Scientist: The target is the thiamine biosynthesis protein ThiS from Alicyclobacillus.

Target sequence: MRIRLNGKDVSLPDGMTLRDLVRQYELDGEPVAIERNGQIVDRQAFEAEVIQDGDVIEMVRFVGGG

Starting minibinder: MSLFEREKQRELNRLAREILREFRRRALAQISREEAEELVRWFRIGIKLLMRGNLRTMEGVRETLYQLMRKYGVGNLIPFAEEGFRRVRAIVDR

A model of the two together, with the target as the first chain:
Amino acid sequence: MRIRLNGKDVSLPDGMTLRDLVRQYELDGEPVAIERNGQIVDRQAFEAEVIQDGDVIEMVRFVGGG
Amino acid sequence: MSLFEREKQRELNRLAREILREFRRRALAQISREEAEELVRWFRIGIKLLMRGNLRTMEGVRETLYQLMRKYGVGNLIPFAEEGFRRVRAIVDR
Repeated sequence: MRIRLNGKDVSLPDGMTLRDLVRQYELDGEPVAIERNGQIVDRQAFEAEVIQDGDVIEMVRFVGGG
Repeated sequence: MSLFEREKQRELNRLAREILREFRRRALAQISREEAEELVRWFRIGIKLLMRGNLRTMEGVRETLYQLMRKYGVGNLIPFAEEGFRRVRAIVDR
């Protein structure tokens, strides 16, 4: 499937979750914020959110807390 | 959601759009489109976190936004971003 991640087109395997995306970018355990299609997704929901073809995702690793 | 909460959310959405549009305009006057779009992305996420009451994550995102703004040479716009967060927070706290 194809998505727009942080303003760039990216191809991903079908069936990936937001948790899988975070892991692919080696950000599991890091302070990460995700907005999917205009909606903030809470961290506890990452595993339940299955990425869909055409999704617009903003994923940011921010400073702070640890 | 109550009528009050819907109207408050509409007001927040209007204010956020206004702040982001003006920030983008000011950034594009000083830096590349690519850099400006990145900063807008960070600012939008910070504002949305504030609107949800996720203050801890918002503070981290805001600090990173300011670091990027300094990196790209638009630290002069930090007061505008600070005022934007303040205006949104004032409505959230009503």

All the structures and binding effects we discuss are predictions, with no measurements behind them.

What does K48S do in the binder's second helix?

Colleague: It is predicted to destabilize the complex, so the starting design remains the incumbent. K48 lies against target E35 and I40, forming a salt bridge with E35 and a hydrogen bond to the backbone of target G38. Serine is probably too short for those links, though its design yields no reliable structure.

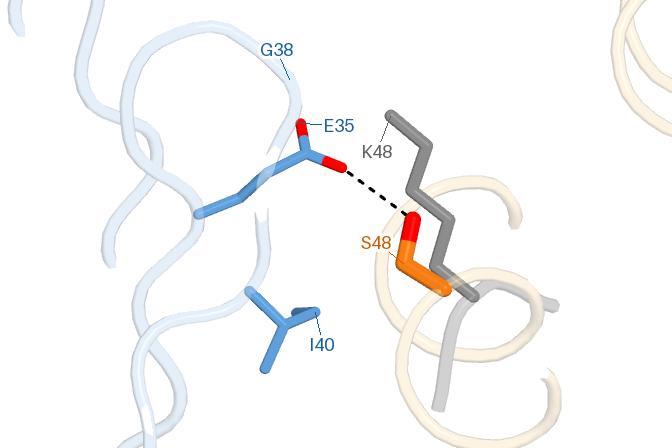
K48S beside target E35, G38 and I40, with the old side chain gray, the new one orange and target residues blue. Dashes in these pictures mark polar contacts in a single prediction; the description keeps to bonds found in a majority of the models.

Scientist: What about G60S, in the third helix?

Colleague: The modelled interaction gets weaker, and glycine stays. G60 only grazes target F62 and V63, whereas serine rests against F62. The added contact brings no benefit, perhaps because there is little room for a side chain.

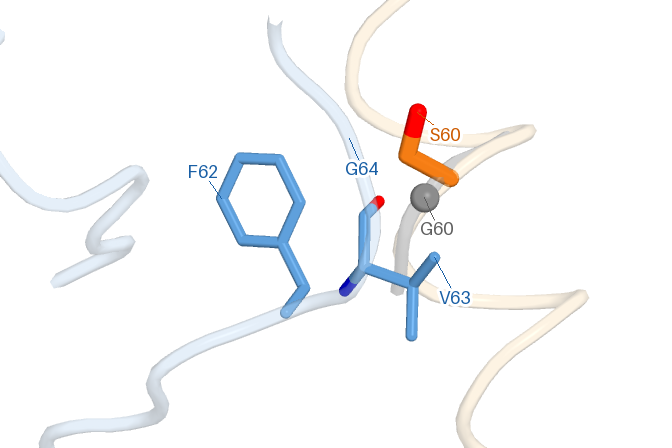
G60S near target F62, V63 and G64.

Scientist: And T57L, in the same helix?

Colleague: That design is far inferior by the score and is dropped. T57 sits against F62 in a target loop. Leucine may fit poorly there, but without a dependable model of the complex, that is conjecture.

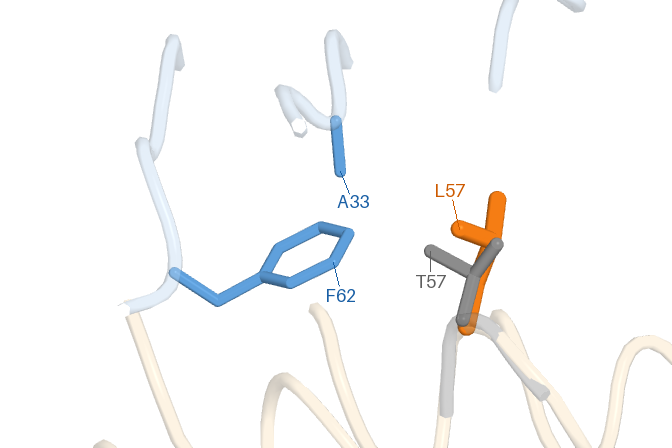
T57L with target A33 and F62.

Scientist: How does R44K fare, back in the second helix?

Colleague: It is predicted to stabilize the complex, and this design becomes the incumbent. Arginine forms salt bridges with E35 and E58 on the target's strands. Lysine pairs only with E35 in this model, but also nestles against it. The slimmer side chain may fit better while preserving the positive charge.

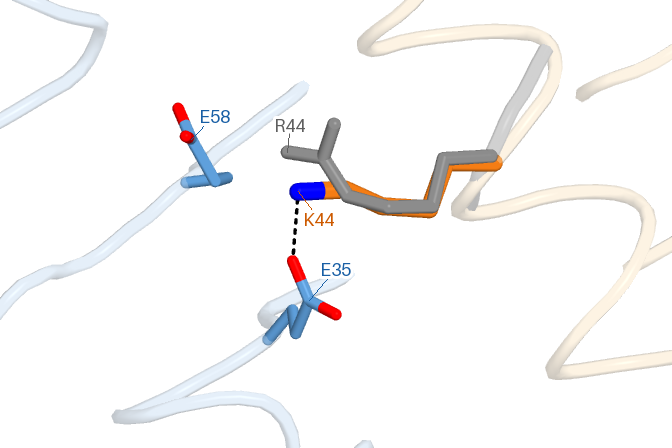
R44K beside target E35 and E58.

Scientist: With K44 in place, what does R41Q do?

Colleague: It weakens the modelled interaction, so R41 stays. Arginine touches target N6, E58 and V60, with a hydrogen bond to the N6 backbone and a salt bridge to E58. Glutamine retains only packing against E58, and binder K44 loses its packing against target E35. Both reach and charge probably matter.

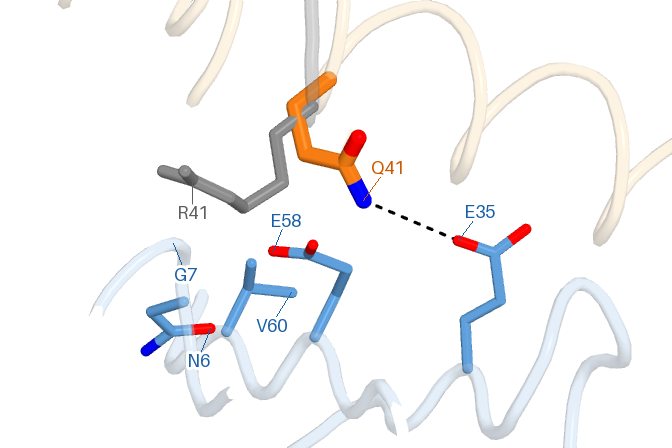
R41Q among target N6, G7, E35, E58 and V60.

Scientist: What happens next door with W42H?

Colleague: The modelled interaction gets much stronger, and H42 joins K44 in the incumbent. Tryptophan spreads across target V60, R61 and F62, while histidine meets only V60. Meanwhile binder I45 gains contact with target E35, so removing the bulky ring may let the helix settle better against the strands.

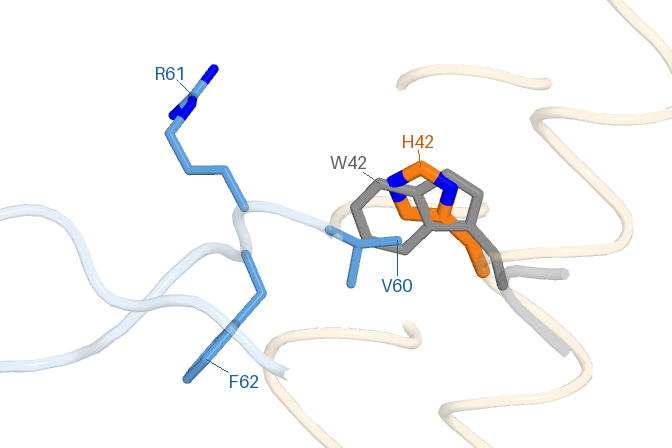
W42H with target V60, R61 and F62.

Scientist: How about K48H?

Colleague: Predicted binding is essentially unchanged, and K48 stays. Histidine keeps the contact with target I40 and trades the salt bridge to target E35 for a hydrogen bond, losing the link to target G38. What remains appears sufficient.

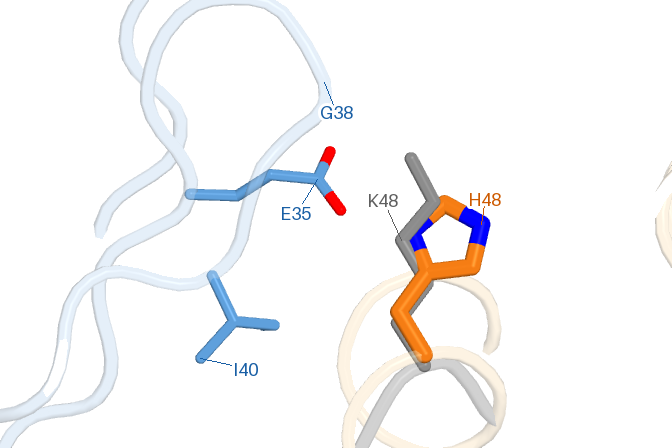
K48H beside target E35, G38 and I40.

Scientist: And K48L?

Colleague: It is level with the incumbent by the score and is not kept. Leucine lies against target E35 and I40 without lysine's polar bonds. Binder K44 also loses a salt bridge to target E58 that it has in the incumbent. Together with serine and histidine, this suggests that covering I40 matters more here than charge.

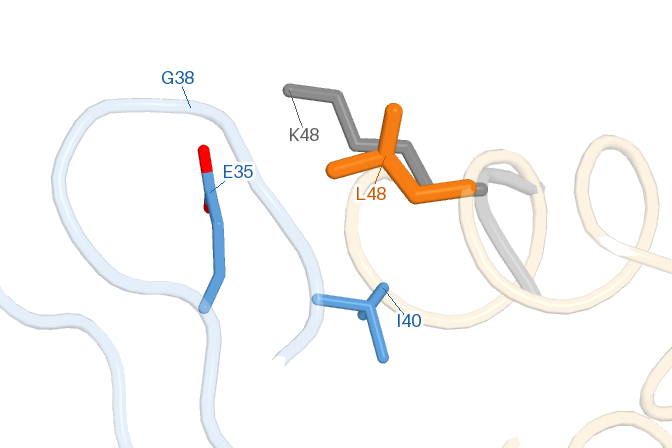
K48L beside target E35, G38 and I40.

Scientist: What does I45Y do, a turn back along that helix?

Colleague: It is predicted to destabilize the complex severely, so I45 remains. Isoleucine fits against E35, E58 and V60 on the target's strands. No trustworthy arrangement emerges with tyrosine, whose ring may be too large for that space.

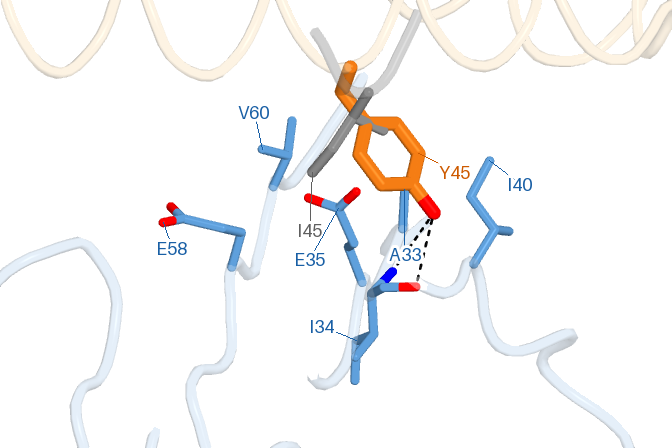
I45Y among target A33, I34, E35, I40, E58 and V60.

Scientist: What about T64W, in the third helix?

Colleague: The design is inferior by the score, and threonine stays. T64 touches target F62 and hydrogen-bonds to the backbone of target V63. Tryptophan bonds to the backbone of target R61 instead and contacts all three residues, while binder I45 gains contact with target I40. The broader contacts don't explain the decline, though the original hydrogen bond may suit this loop better.

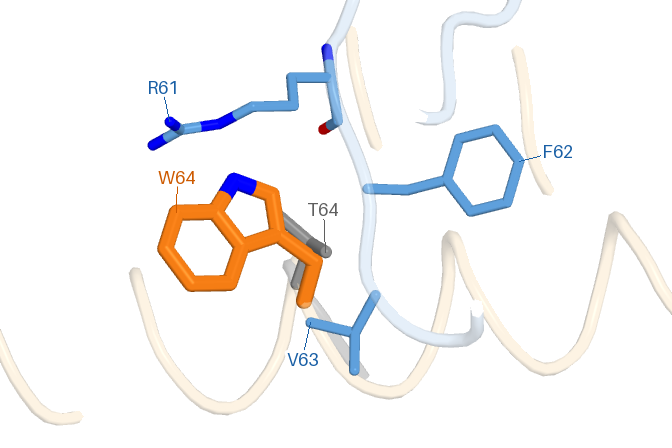
T64W with target R61, F62 and V63.

Scientist: And its neighbour, with E63Q?

Colleague: The modelled interaction holds steady, and the incumbent stands. Glutamate rests on target V63, whereas glutamine has no lasting contact with the target. Neither that contact nor the negative charge seems to contribute much.

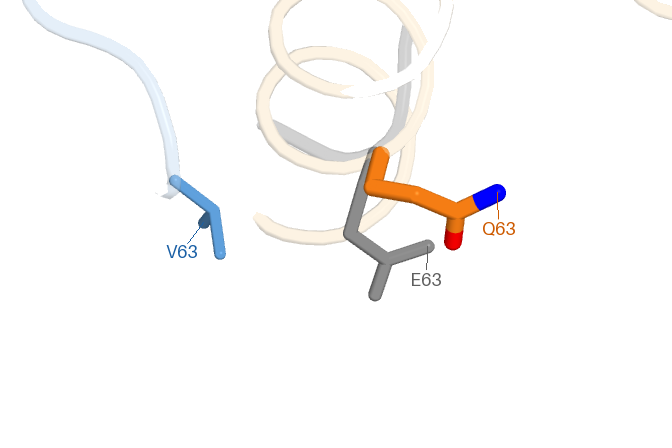
E63Q near target V63.

Scientist: How does I45F turn out?

Colleague: The modelled interaction gets much weaker, and the mutation is discarded. Phenylalanine keeps isoleucine's partners and adds target A33 and I34, but binder K44 loses its salt bridge to target E58. The ring may be crowding the site and disturbing its neighbours. It also suggests that tyrosine's trouble goes beyond its hydroxyl group.

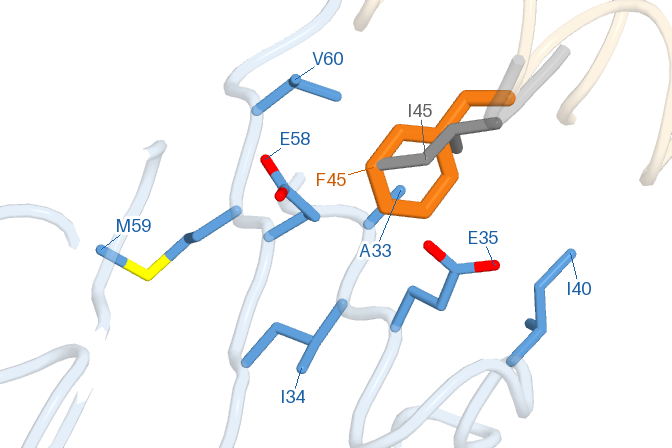
I45F among target A33, I34, E35, I40, E58, M59 and V60.

Scientist: What comes of E63W?

Colleague: Predicted stability is about the same, so E63 stays. Tryptophan leans on target V63, as glutamate does, and its large ring finds no additional partner.

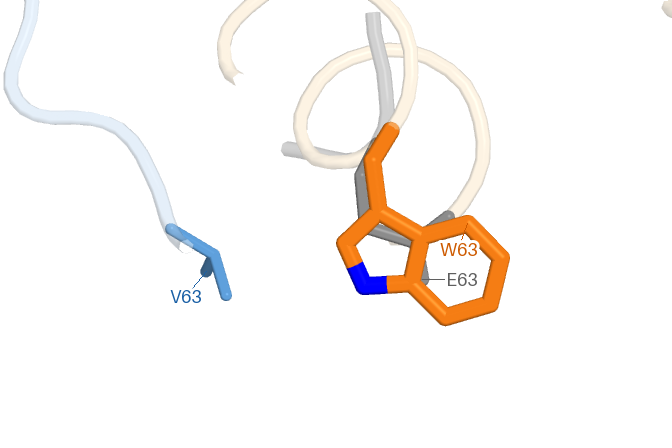
E63W near target V63.

Scientist: What does T57I do?

Colleague: It roughly ties with the incumbent by the score and is not adopted. Isoleucine preserves threonine's contact with target F62. Both branch at the first side-chain carbon, whereas leucine branches farther out, so shape may explain why isoleucine is tolerated and leucine is not.

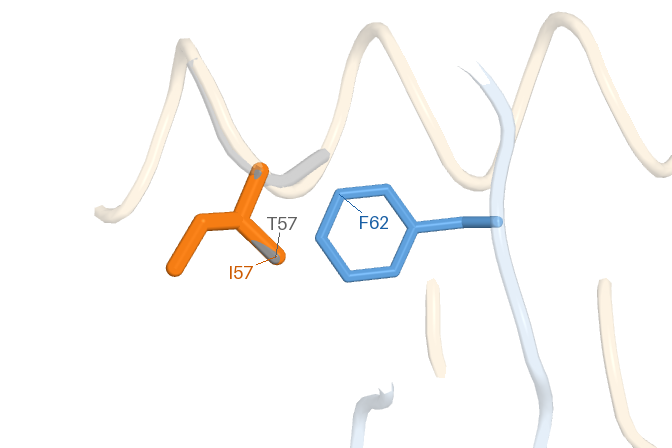
T57I beside target F62.

Scientist: And I45S?

Colleague: That design is far inferior by the score, so isoleucine stays. Serine only brushes target A33, I40 and V60, giving up the close fit against target E35, E58 and V60. It probably underfills a space that the aromatic rings overfill.

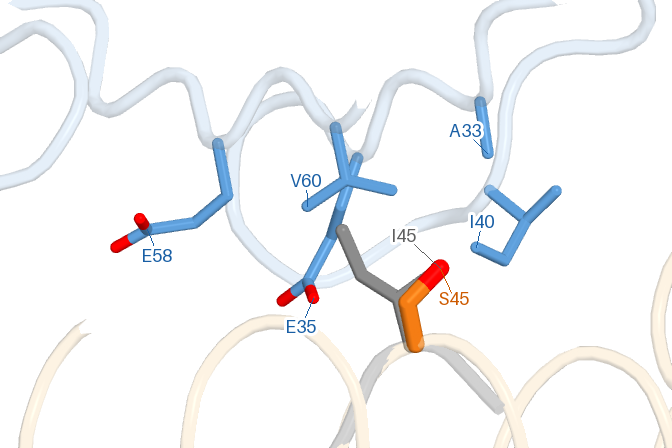
I45S among target A33, E35, I40, E58 and V60.

Scientist: How does H42F compare?

Colleague: It is superior by the score, and the incumbent now carries F42 with K44. Both rings contact target V60, so the partners alone don't explain the gain. Phenylalanine plausibly offers valine a more hydrophobic surface than histidine does, without tryptophan's bulk.

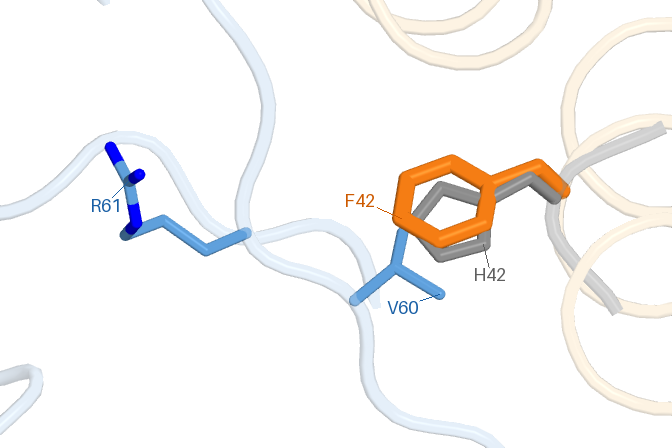
H42F with target V60 and R61.

Scientist: What about L49Q, farther along the second helix?

Colleague: There is no appreciable change in predicted binding, and L49 is retained. Glutamine touches target I40 as leucine does, and binder N54 gains a hydrogen bond to target D42. That bond might offset the loss of hydrophobic character, or the position may simply be tolerant.

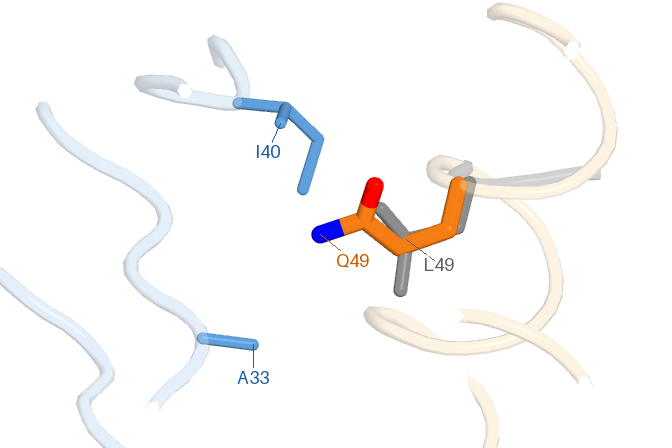
L49Q near target A33 and I40.

Scientist: What is the effect of E63F?

Colleague: The modelled interaction is about as strong as before, so glutamate remains. Phenylalanine contacts the same target residue, V63. With charged, polar and aromatic side chains faring alike, this position seems to have little influence.

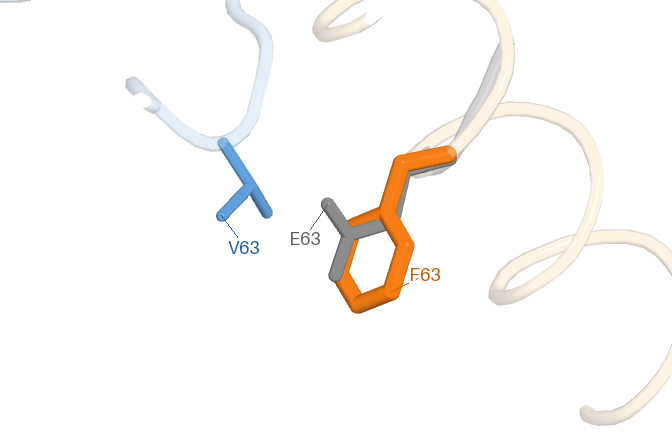
E63F near target V63.

Scientist: And R41Y?

Colleague: It is predicted to destabilize the complex greatly, and R41 stays. In the incumbent, arginine hydrogen-bonds to both the side chain and backbone of target N6. Tyrosine bonds to the backbones of target N6 and G7 and still touches N6 and target E58, but loses the N6 side-chain bond, the E58 salt bridge and the contact with target V60. As with glutamine, a neutral residue seems unable to replace arginine's combination of roles.

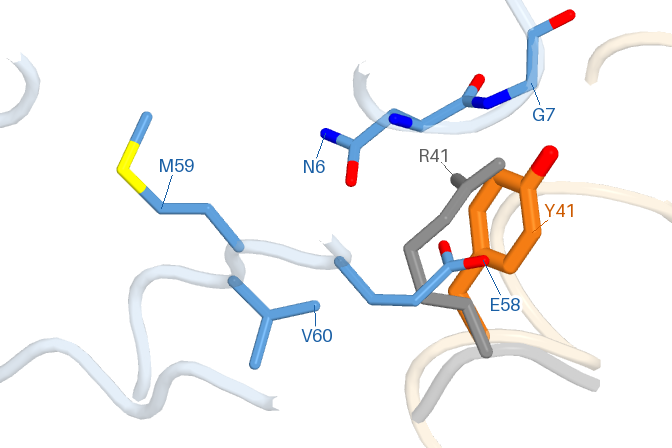
R41Y among target N6, G7, E58, M59 and V60.

Scientist: Which design is best overall?

Colleague: The one carrying R44K and W42F, the latter reached through histidine. It is far superior to the start by the score, and its interface is predicted with confidence.

Final sequence: MSLFEREKQRELNRLAREILREFRRRALAQISREEAEELVRFFKIGIKLLMRGNLRTMEGVRETLYQLMRKYGVGNLIPFAEEGFRRVRAIVDR

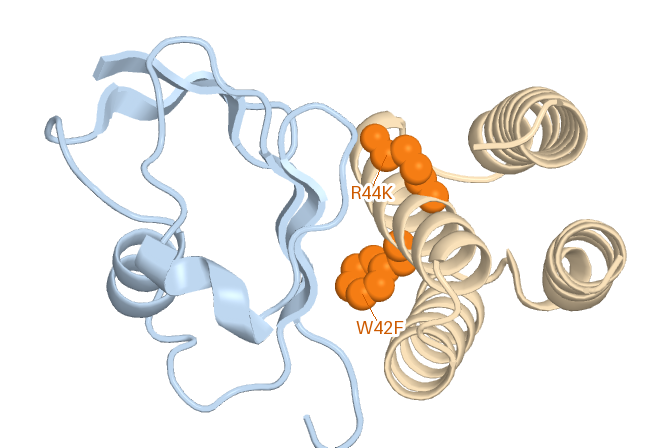
The whole final complex, with the target pale blue, the binder pale orange and the mutated side chains F42 and K44 as orange spheres.

Scientist: So what does this target want from a binder?

Colleague: The predictions favor a helix that brings positive charges to target E35 and E58 and well-sized hydrophobic side chains to target V60. On the binder, that means arginine at 41, lysine over arginine at 44, isoleucine at 45, and phenylalanine at 42, ahead of histidine and well ahead of tryptophan. Position 48 appears to need enough side chain to reach target I40, and lysine, histidine and leucine all serve. Binder R52 pairs with target D42, though no mutation tests its importance.

Along the target's F62 and V63 loop, the predictions favor compact binder residues: threonine or isoleucine at 57, glycine at 60 and threonine at 64. Binder positions 49 and 63 tolerate the replacements tried without gaining from them.

The predictions argue against glutamine or tyrosine at 41, aromatic rings or serine at 45, serine at 48 or 60, leucine at 57, and tryptophan at 42 or 64. On this surface, a side chain's fit seems to matter more than how many target residues it touches.